Computed Mutations of an Antibody Fv on a Bacterial Response Regulator

The target was a response regulator transcription factor from Alphaproteobacteria, or one domain of it, and the binder was an antibody Fv. The site posed a mixed chemical problem. Its center was a greasy patch of leucine, alanine and isoleucine, but acidic side chains ringed that patch, with an arginine and a lysine among them. A binder therefore had to bury hydrophobic surface without leaving charges badly matched at the edges. All structures and outcomes here were computed from a model's score of the interface, and none was measured.

Target sequence: MFHQPLVAIIDDDHSLRDALAGLVRSLGYRTQLSPSADLYLPMMMQDRPDCIVTDIQMPGMDGITLKHWLDDHGHAIPLIMITSRTEENLLARARDAQPFCLLRKPFDADQLIACIDRALGVAGA
Starting Fv, heavy chain (H:) and light chain (L:): VH: EVQLVESGGGLVQPGGSLRLSCAASGFTFSNSLMHWVRQAPGKGLEWVASIYTSNGYTSYADSVKGRFTISADTSKNTAYLQMNSLRAEDTAVYYCARVRFRVTESELVISFAYWGQGTLVTVSS VL: DIQMTQSPSSLSASVGDRVTITCRASQSISNLLAWYQQKPGKAPKLLIYSASNLESGVPSRFSGSRSGTDFTLTISSLQPEDFATYYCQQYLDLPWTFGQGTKVEIK

Folding the sequences together gives this model.
């Protein structure tokens, strides 16, 4: 039986979150959606994702803090960060957290798709 | 430059079969979401099928499920549409299309930005 | 499935007229709507994405707007080259669906 990967999408922008979910589903993957990392963590504990896509800057727990939380609690889930922010201090913090990918807007979505496939270990990537 | 060239259309009797090809160039085919969209004479556009070439995931419109099969050969940069049990209502120009996904400042653009010139399939006694 | 209801099915207008075409989605699709122009014998060409953003190279006389689930394509001053059929398309989720089309005839 074919196992369908689960991709979590965390973004406080409702429209962008929905659009990203539609993209990911069109690739054959399941999605979990959350407007924040704080609301996401209980969902993760119920149904563990194979990959996380998160905006960096969000109300409450930000995407960088989420990455550190996962590391501190032994969750080896590939995490992809997306940001429109250009502040070097923020970007340096993001890189130091060692996300699976760090994507700065604007970017071709082929880059995001490739990151997701690599995170999921898809051989045809 | 993205190019999509369809071939394989023609006249076929009801109940017959036909295989369409879409030769692609100008982009990385091996991780692309490829689509077939058709247009019956004097009618509108109808999405038919899609394949994500990286993992082989396929989706079909209800009108063609069980009769049509989309596939891809990444070594030839070619997508295929195998059409079986053809009906008069399958008469259409068949377009191969590639969806553009771009993440810009605060938006994700998903659109059929790249189309071939189409190939005509006529199903007639 | 998300249905797109497009109106009118056809219209005739003179060069210089302001033309509006509407689409209604059967459910919320946010701003995830595109408009296409198709001339006879040709593949569709993208005009508008994200409900209101002009594709590169598209003349500024074309514009798009959204009010809830209602979407409008406007041509502010119709030109002879704008004779075509226009389609809306939602891209929130598969199946990605198109409106039925609006044929614009000049004269």
């Amino acid at each position: 039986m074919f196992h369908q990967p689960l991709v979590a999408i965390i973004d406080d922008d409702h429209s962008l979150r929905d659009a990203l979910a539609g993209l990911v589903r069109s690739l054959g993957y399941r999605t979990q959606l959350s407007p924040s990392a704080d609301l996401y963590l209980p969902m993760m504990m119920q149904d563990r994702p194979d990959c996380i896509v998160t905006d960096i800057q969000m109300p409450g727990m930000d995407g960088i803090t989420l990455k550190h939380w996962l590391d501190d609690h032994g969750h080896a889930i590939p995490l992809i960060m997306i940001t429109s922010r250009t502040e070097e201090n923020l970007l340096a913090r993001a890189r130091d957290a060692q996300p699976f990918c760090l994507l700065r807007k604007p970017f071709d979505a082929d880059q995001l798709i490739a990151c997701i496939d690599r995170a999921l270990g898809v051989a045809g990537a | 430059e993205v190019q999509l060239v369809e071939s394989g259309g023609g006249l076929v009797q009801p109940g017959g079969s036909l295989r369409l090809s879409c030769a692609a160039s100008g982009f990385t085919f091996s991780n692309s979401l490829m689509h077939w969209v058709r247009q019956a004479p004097g009618k509108g556009l109808e999405w038919v099928a899609s394949i994500y070439t990286s993992n082989g995931y396929t989706s079909y419109a209800d009108s063609v499920k069980g009769r049509f099969t989309i596939s891809a050969d990444t070594s030839k940069n070619t997508a295929y549409l195998q059409m079986n049990s053809l009906r008069a209502e399958d008469t259409a120009v068949y377009y191969c299309a590639r969806v553009r996904f771009r993440v810009t400042e605060s938006e994700l653009v998903i659109s059929f930005a790249y189309w071939g010139q189409g190939t005509l399939v006529t199903v007639s006694s | 499935d998300i249905q797109m209801t497009q109106s009118p099915s056809s219209l005739s207008a003179s060069v210089g007229d302001r033309v509006t075409i509407t689409c209604r989605a059967s459910q919320s699709i946010s701003n995830l709507l595109a408009w296409y122009q198709q001339k006879p014998g040709k593949a569709p060409k993208l005009l508008i994405y994200s409900a209101s953003n002009l594709e590169s190279g598209v003349p500024s006389r074309f514009s798009g707007s959204r009010s809830g689930t209602d979407f409008t394509l406007t041509i502010s001053s119709l030109q002879p080259e704008d004779f075509a059929t226009y389609y809306c398309q939602q891209y929130l989720d598969l199946p990605w669906t198109f409106g039925q089309g609006t044929k614009v005839e000049i004269k």

Residues were numbered sequentially along each chain, and the prefixes H: and L: always marked the binder. In the starting model, H:Tyr52, H:Asn55 and H:Tyr57 of CDR-H2 covered the target around Leu27, while CDR-H3 ran along Leu23 and the loop from Lys105 to Ala109. The light chain met the helix bearing Ser15, Asp18 and Ala19, and L:Asp93 formed a salt bridge with target Arg25. Each round below combined three mutations and was compared with the current lead, at first this starting Fv.

Round 1 combined H:Leu33 to Asp, H:Tyr57 to Val and L:Leu92 to Glu. H:Leu33, in CDR-H1, only grazed target Ser26. H:Tyr57 packed against Ser26, Leu27 and Gly28, and L:Leu92, in CDR-L3, lay against Asp18. Against the current lead, the trio was predicted to leave a poorer binder, so the starting Fv stayed in place. None of the new side chains held a steady contact, and the pose shifted. H:Arg100 gained a salt bridge with target Asp108, but H:Tyr52 lost its packing on Leu27 and Ile113 and its hydrogen bond to Asp117. Glutamate placed near the acidic Asp18 may have contributed through charge repulsion.

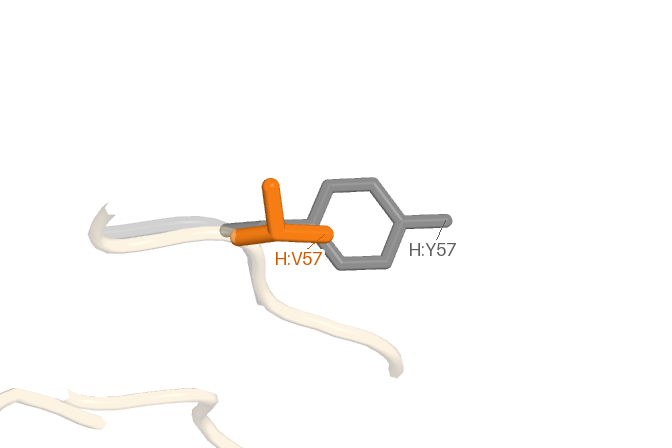
H:Tyr57 to Val, with the old binder laid onto the new pose, the old side chain gray and the new one orange; no target residue, which would be blue, is close enough to be drawn. The close-ups each come from a single predicted structure, whose polar contacts are dashed; only those that persist from model to model count as bonds in the text.

Round 2 combined H:Tyr52 to Lys, H:Thr104 to Pro and L:Trp96 to Phe. H:Tyr52 packed on target Leu27, Ile113 and Asp117 and hydrogen-bonded to Asp117. H:Thr104, in CDR-H3, brushed Lys105 and Pro106, while L:Trp96, in CDR-L3, had no steady contact. The change was predicted to be strongly destabilizing for binding, and the lead was kept. The model found no trustworthy placement for the variant, so its new contacts could not be read. Lysine could in principle pair with Asp117, but it has no aromatic ring to cover Leu27 and Ile113, which may be part of the reason.

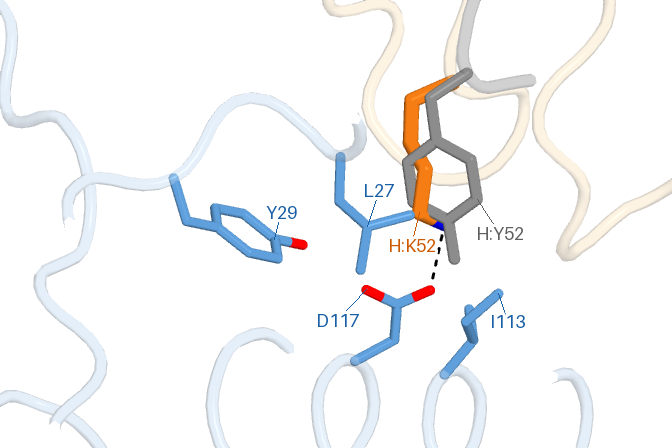
H:Tyr52 to Lys, with target residues Leu27, Tyr29, Ile113 and Asp117.

Round 3 combined H:Val103 to Lys, H:Thr104 to Gly and L:Asp93 to Val. H:Val103 packed on target Lys105 and Phe107 and paired backbone to backbone with Phe107. H:Thr104 made only slight contact with Lys105 and Pro106, and L:Asp93 held the salt bridge with Arg25. These mutations were predicted to hurt binding badly, and the starting Fv remained the lead. Again the binding pose could not be trusted. Charge offers a likely reason: the new lysine would sit near target Lys105, and valine could not pair with Arg25.

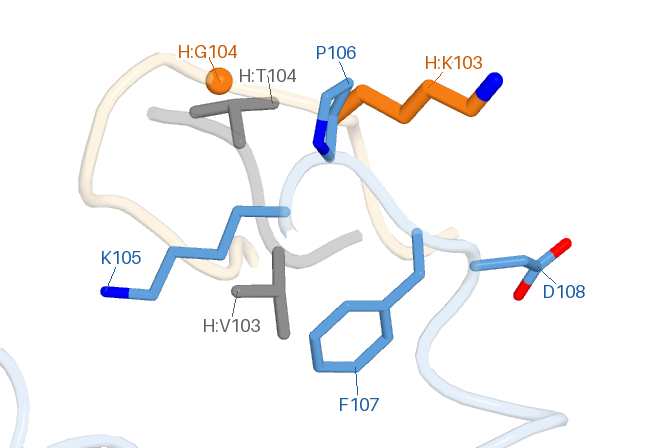
H:Val103 to Lys and H:Thr104 to Gly, with the variant laid onto the earlier design's pose and target residues Lys105, Pro106, Phe107 and Asp108.

Round 4 combined H:Ser54 to Lys, H:Phe101 to Leu and H:Arg102 to Phe. H:Ser54, in CDR-H2, hydrogen-bonded to target Asp117. H:Phe101, in CDR-H3, packed on Leu23 and Ala109 and shared a backbone pairing with Ala109, while its neighbor H:Arg102 touched Phe107 and Ala109 only lightly. The combination was predicted to be favorable for binding and became the current lead. H:Lys54 now packed on Val122 and Gly124 and hydrogen-bonded to the backbone of Gly124. H:Leu101 kept Leu23 and the backbone pairing, H:Phe102 packed on Pro106, Phe107 and Asp108, and H:Glu105 gained a hydrogen bond to Ser84. The added hydrophobic surface at position 102 plausibly helped, though the three mutations were not separated.

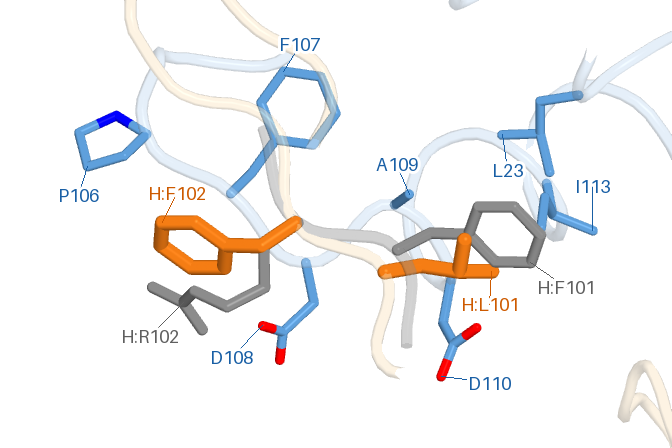
H:Phe101 to Leu and H:Arg102 to Phe, with target residues Leu23, Pro106, Phe107, Asp108, Ala109, Asp110 and Ile113.

Round 5 combined H:Tyr57 to Arg, H:Phe102 to Arg and H:Thr104 to Ile. H:Tyr57 still covered target Ser26, Leu27 and Gly28, H:Phe102 lay on Pro106, Phe107 and Asp108, and H:Thr104 grazed Lys105 and Pro106. Together the mutations were predicted to make binding much weaker, and the lead did not change. The variant had no dependable pose. Two aromatic side chains had given way to charged ones beside largely nonpolar contacts, which probably cost hydrophobic packing.

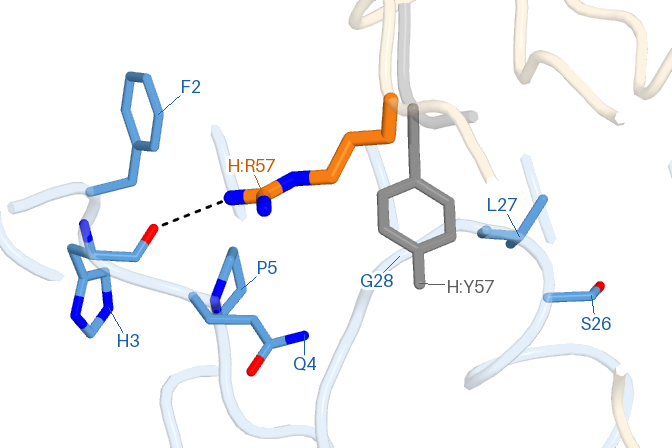
H:Tyr57 to Arg, with target residues Phe2, His3, Gln4, Pro5, Ser26, Leu27 and Gly28.

Round 6 combined H:Asn55 to Lys, H:Tyr57 to Phe and H:Ser106 to Phe. H:Asn55, in CDR-H2, hydrogen-bonded to the backbone of target Leu27 and to Tyr29. H:Tyr57 packed on Ser26, Leu27 and Gly28, and H:Ser106, in CDR-H3, skimmed Asp13 and Leu16. Compared with the current lead, the variant was predicted to show a large loss of affinity for the target, and it was not carried forward. Its placement was too uncertain to interpret. A long charged chain is a poor stand-in for asparagine's compact amide, which may have mattered here, but the bulk added at position 106 could have mattered as well.

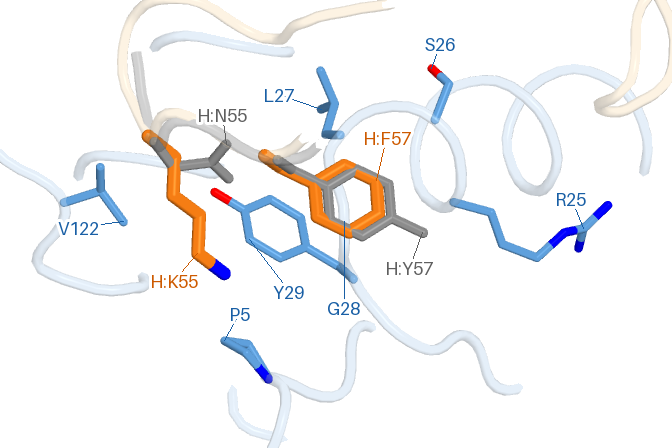
H:Tyr57 to Phe and H:Asn55 to Lys, with target residues Pro5, Arg25, Ser26, Leu27, Gly28, Tyr29 and Val122.

Round 7 combined H:Asn31 to Ser, L:Ser30 to Tyr and L:Trp96 to Tyr. H:Asn31, in CDR-H1, and L:Trp96 had no steady contact with the target, whereas L:Ser30, in CDR-L1, packed on Ser15. Against the current lead, these mutations were predicted to give a better binder, and the variant took over as lead. L:Tyr30 packed on target His14, Ser15 and Asp18 and hydrogen-bonded to Asp18. The other two positions stayed without contacts, and H:Lys54 lost its packing on Val122. Tyrosine's larger, partly polar ring is a plausible source of the gain, though the other two mutations may have contributed.

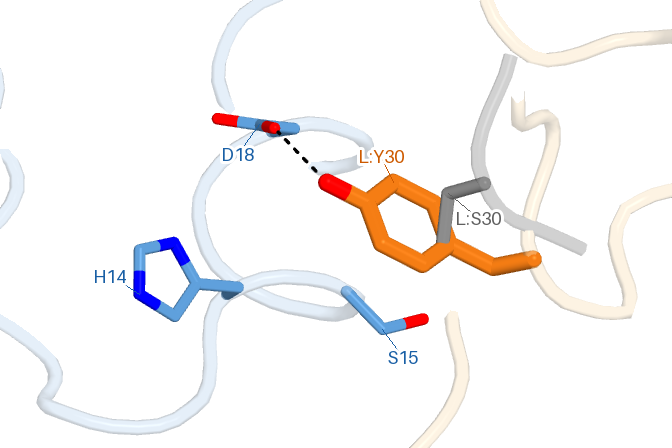
L:Ser30 to Tyr, with target residues His14, Ser15 and Asp18.

Round 8 combined H:Tyr52 to Phe, H:Leu101 to Thr and L:Tyr30 to Trp. H:Tyr52 packed on target Leu27, Ile113 and Asp117 and hydrogen-bonded to Asp117. H:Leu101 packed on Leu23 and paired with the backbone of Ala109, and L:Tyr30 held His14, Ser15 and Asp18. The variant was predicted to be destabilizing for binding, and the lead from round 7 was retained. H:Phe52 kept the packing but lost the hydrogen bond, H:Thr101 kept the backbone pairing but lost Leu23, and L:Trp30 preserved all the listed contacts of tyrosine. The lost hydroxyl at 52 and the lost hydrophobic contact at 101 are both reasonable suspects.

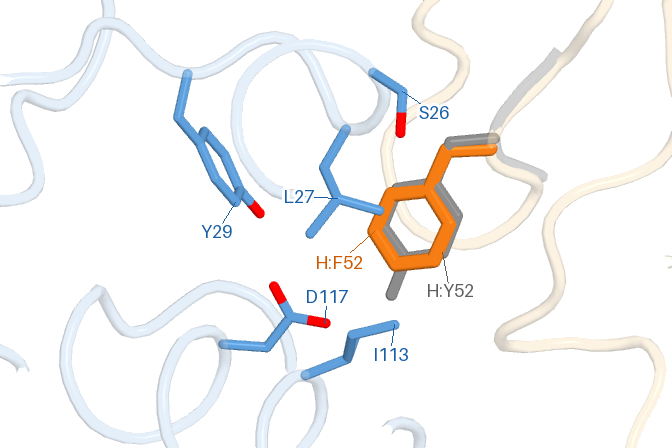
H:Tyr52 to Phe, with target residues Ser26, Leu27, Tyr29, Ile113 and Asp117.

Round 9 combined H:Phe102 to Val, H:Val103 to Tyr and H:Ile110 to Phe, all in CDR-H3. H:Phe102 now only skirted target Phe107, Asp108 and Ala109. H:Val103 packed on Phe107 and Ala109 and paired with the backbone of Phe107, while H:Ile110 packed on Leu23. The set was predicted to hurt binding, and the lead held. H:Tyr103 reached Leu16, Leu20, Ile82, Lys105, Phe107 and Leu112 and kept its backbone pairing, but H:Phe110 lost steady contact and H:Val102 made only light ones. The many new contacts do not explain the decline; the loss at position 110 may be part of it.

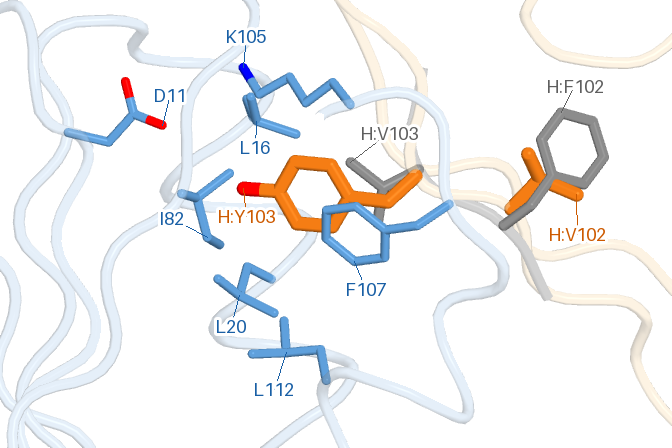
H:Val103 to Tyr and H:Phe102 to Val, with target residues Asp11, Leu16, Leu20, Ile82, Lys105, Phe107 and Leu112.

Round 10 combined H:Tyr57 to Ser, H:Glu105 to Ser and L:Tyr30 to Asn. H:Tyr57 covered target Ser26, Leu27 and Gly28, the backbone of H:Glu105 hydrogen-bonded to Lys105, and L:Tyr30 packed on His14, Ser15 and Asp18 while hydrogen-bonding to Asp18. The mutations were predicted to be unfavorable for binding, and the lead remained. H:Ser57 merely skimmed Leu27 and Gly28, H:Ser105 kept the backbone bond, and L:Asn30 kept Ser15 and the bond to Asp18 but no longer packed on His14. H:Lys54 regained Val122. Losing two aromatic rings probably outweighed that return.

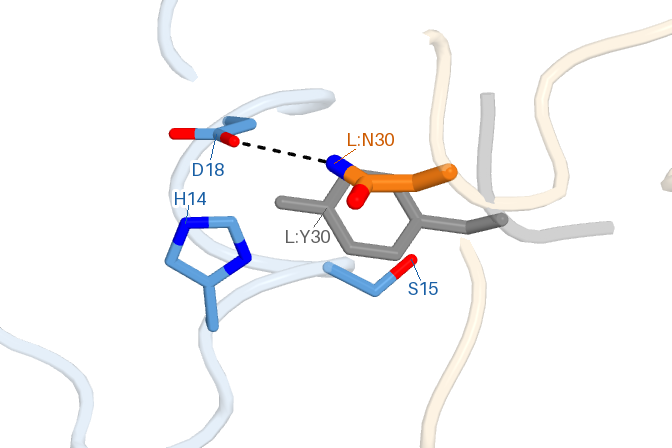
L:Tyr30 to Asn, with target residues His14, Ser15 and Asp18.

Round 11 combined H:Ser31 to Asn, H:Phe102 to Arg and L:Tyr30 to Asn. H:Ser31 had no steady contact, H:Phe102 was lightly placed near target Phe107, Asp108 and Ala109, and L:Tyr30 had the same packing and hydrogen bond as before. The trio was predicted to make binding weaker, and the lead was unchanged. H:Asn31 remained without contact, and H:Arg102 only grazed the stretch from Pro106 to Ala109. L:Asn30 hydrogen-bonded to His14 and Asp18 but lost its packing, while H:Lys54 again reached Val122. Polar contacts apparently did not make up for the lost aromatic surface.

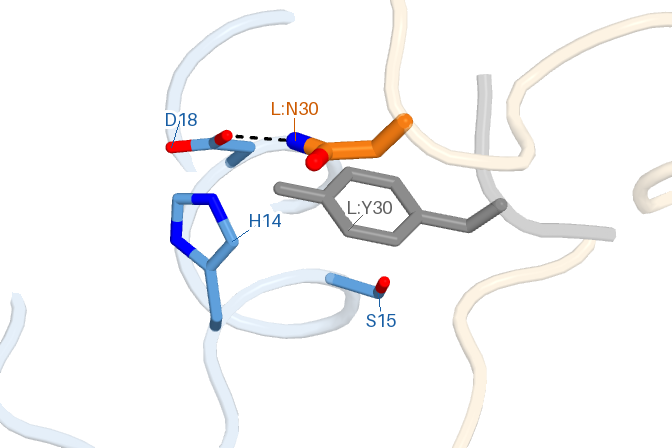
L:Tyr30 to Asn from round 11, with target residues His14, Ser15 and Asp18.

Round 12 combined H:Leu101 to Gln, H:Phe102 to Trp and L:Leu92 to Asn. H:Leu101 packed on target Leu23 and paired with the backbone of Ala109, H:Phe102 made slight contacts around Phe107, and L:Leu92 packed on Asp18. In comparison with the current lead, the variant was predicted to suffer a large loss of affinity, and it was set aside. H:Gln101 kept the backbone pairing and packed on Ala109, but not on Leu23. H:Trp102 packed on Pro106, Phe107 and Asp108, while L:Asn92 had no steady contact. Replacing two leucines with polar amides likely weakened the hydrophobic contact, whatever tryptophan added.

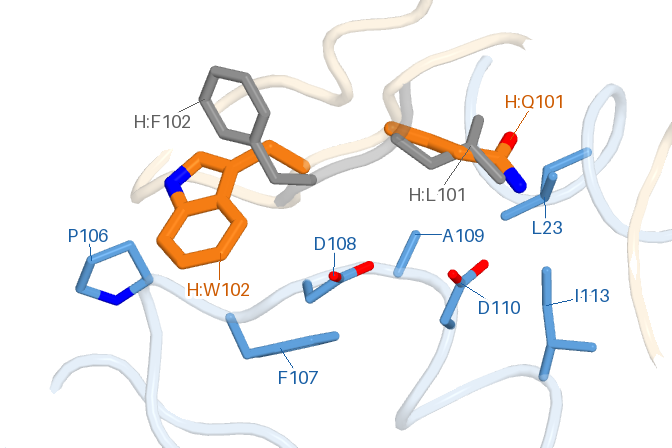
H:Leu101 to Gln and H:Phe102 to Trp, with target residues Leu23, Pro106, Phe107, Asp108, Ala109, Asp110 and Ile113.

Round 13 combined H:Val109 to Glu, L:Leu32 to Val and L:Tyr91 to Leu. H:Val109, in CDR-H3, and L:Tyr91, in CDR-L3, had no steady target contact, whereas L:Leu32, in CDR-L1, packed on Ala19. Against the current lead, the variant was predicted to be a better binder and replaced it. H:Glu109 and L:Leu91 still made no steady contact, and L:Val32 only brushed Ala19. Elsewhere, H:Phe102 regained packing on Pro106, Phe107 and Asp108, while H:Leu108 lost Leu20 and L:Leu92 lost Asp18. The mutated residues' own contacts do not explain the gain, and no single mutation can be credited.

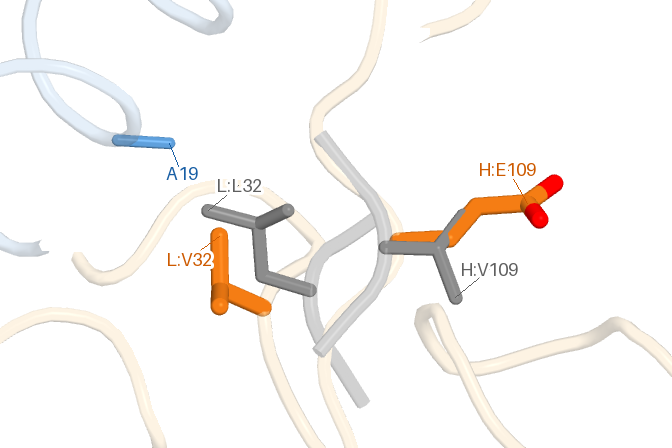
L:Leu32 to Val and H:Val109 to Glu, with target residue Ala19.

Round 14 combined H:Asn55 to Glu, H:Ser106 to Asp and L:Leu92 to Asn. H:Asn55 hydrogen-bonded to the backbone of target Leu27 and to Tyr29, H:Ser106 brushed Asp13, Ser15 and Leu16, and L:Leu92 now packed on Ala19. The change was predicted to be severely destabilizing for binding, and the round 13 lead stayed. H:Glu55 only grazed Leu27, Tyr29 and Val122, H:Asp106 lay lightly against Asp13 and Leu16, and L:Asn92 skimmed Ala19 and Gly22. H:Val103 gained packing on Lys105. The loss of both hydrogen bonds at position 55 is a likely contributor.

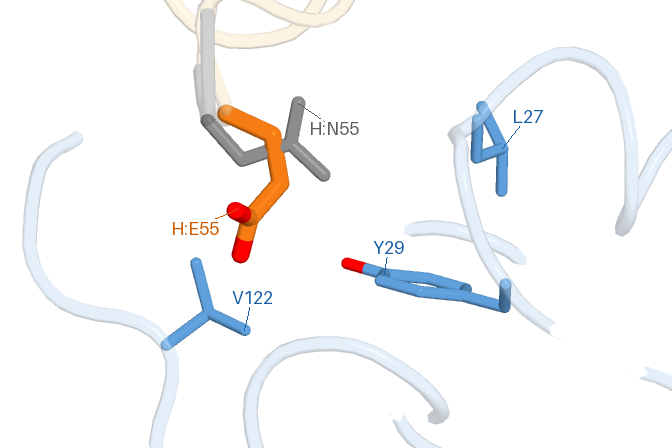
H:Asn55 to Glu, with target residues Leu27, Tyr29 and Val122.

Round 15 combined H:Leu101 to Asp, L:Leu92 to Trp and L:Asp93 to Thr. H:Leu101 packed on target Leu23 and Ala109, L:Leu92 packed on Ala19, and L:Asp93 held the salt bridge with Arg25. The combination was predicted to hurt binding greatly, and the lead was kept. H:Asp101 retained Ala109 and the backbone pairing but sat close to the like-charged Asp108 and Asp110. L:Trp92 packed on Asp18 and Ala19, L:Thr93 only touched Arg25 in passing, and L:Tyr30 lost Asp18. Charge is the probable problem: repulsion on one side and a missing salt bridge on the other.

Round 16 combined H:Tyr52 to Ile, H:Tyr57 to Asn and L:Val32 to Phe. H:Tyr52 packed on target Leu27, Ile113 and Asp117 with a hydrogen bond to Asp117, H:Tyr57 packed on Ser26, Leu27 and Gly28, and L:Val32 just met Ala19. The mutations were predicted to be highly unfavorable for binding, and the lead stood. The model gave no reliable pose from which to read new contacts. Removing both CDR-H2 tyrosines probably stripped away aromatic cover around Leu27.

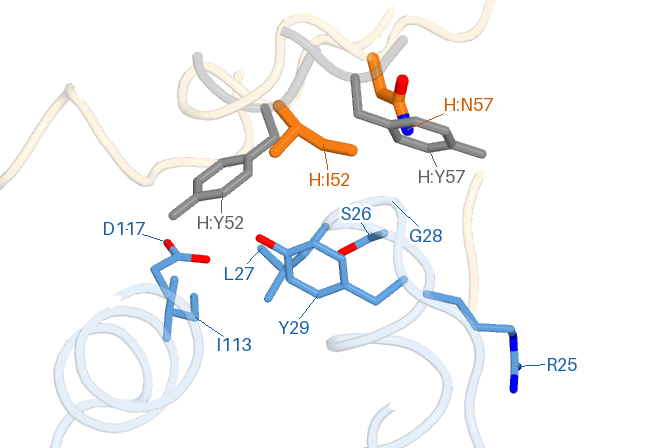
H:Tyr52 to Ile and H:Tyr57 to Asn, with target residues Arg25, Ser26, Leu27, Gly28, Tyr29, Ile113 and Asp117.

Round 17 combined H:Glu105 to Gln, L:Leu92 to His and L:Asp93 to Glu. H:Glu105 hydrogen-bonded to target Ser84, and its backbone bonded to Lys105. L:Leu92 packed on Ala19, and L:Asp93 held its salt bridge with Arg25. Binding was predicted to be about the same, so the variant did not displace the lead. H:Gln105 lost Ser84 but bonded to and packed on Lys105, L:His92 moved its packing to Asp18, and L:Glu93 preserved the salt bridge. H:Leu108 also regained Leu20. The retained charge at L:93 fits the small net effect.

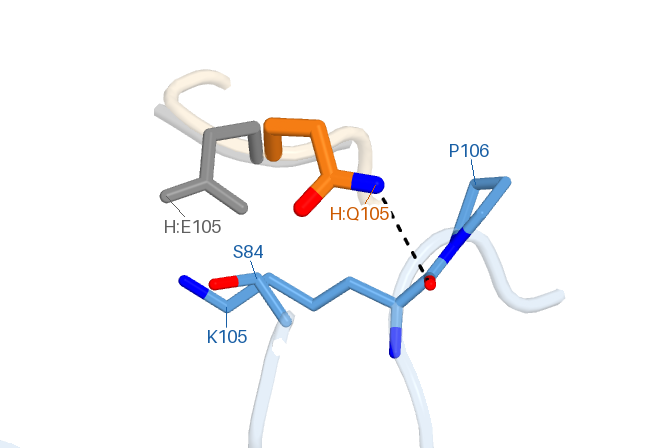
H:Glu105 to Gln, with target residues Ser84, Lys105 and Pro106.

The round 13 variant was therefore the overall best, and it was predicted to be a far better binder than the starting Fv.

Final Fv, heavy chain and light chain: VH: EVQLVESGGGLVQPGGSLRLSCAASGFTFSSSLMHWVRQAPGKGLEWVASIYTKNGYTSYADSVKGRFTISADTSKNTAYLQMNSLRAEDTAVYYCARVRLFVTESELEISFAYWGQGTLVTVSS VL: DIQMTQSPSSLSASVGDRVTITCRASQSIYNVLAWYQQKPGKAPKLLIYSASNLESGVPSRFSGSRSGTDFTLTISSLQPEDFATYYCQQLLDLPYTFGQGTKVEIK

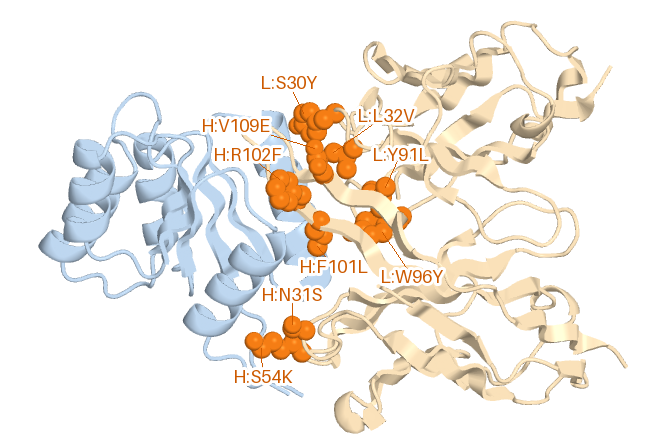
The whole final complex, with the target pale blue, the binder pale orange and the side chains that differ from the start shown as orange spheres.

Taken together, the predictions favored a binder that covers target Leu27 with aromatic side chains and places compact hydrophobic ones near Leu23. Tyrosine was retained at H:52 and H:57, where every replacement tried fell in a losing combination. At H:52, phenylalanine kept the packing but lost the bond to Asp117, which suggests that both the ring and its hydroxyl are useful. Asparagine suited H:55, since neither lysine nor glutamate came through there. Lysine at H:54 entered with a gain and reached the Val122 to Gly124 edge, though its own share is unknown.

In CDR-H3, the predictions favored leucine at H:101 over threonine, glutamine or aspartate, phenylalanine at H:102 and valine at H:103. Small, uncharged serine at H:106 also outlasted phenylalanine and aspartate. On the light chain, they favored tyrosine at L:30 by His14 and Asp18, and an acid at L:93 for Arg25. Leucine served well at L:92, although histidine there was part of the neutral round.

The patterns to avoid are acids facing Asp18, Asp108 or Asp110, a lysine at H:103 beside Lys105, and polar replacements for the hydrophobic contacts at Leu23. Extra contacts alone were no guarantee, as tyrosine at H:103 showed. Because every round changed three residues at once, these preferences remain inferences about positions, not measured effects of single mutations.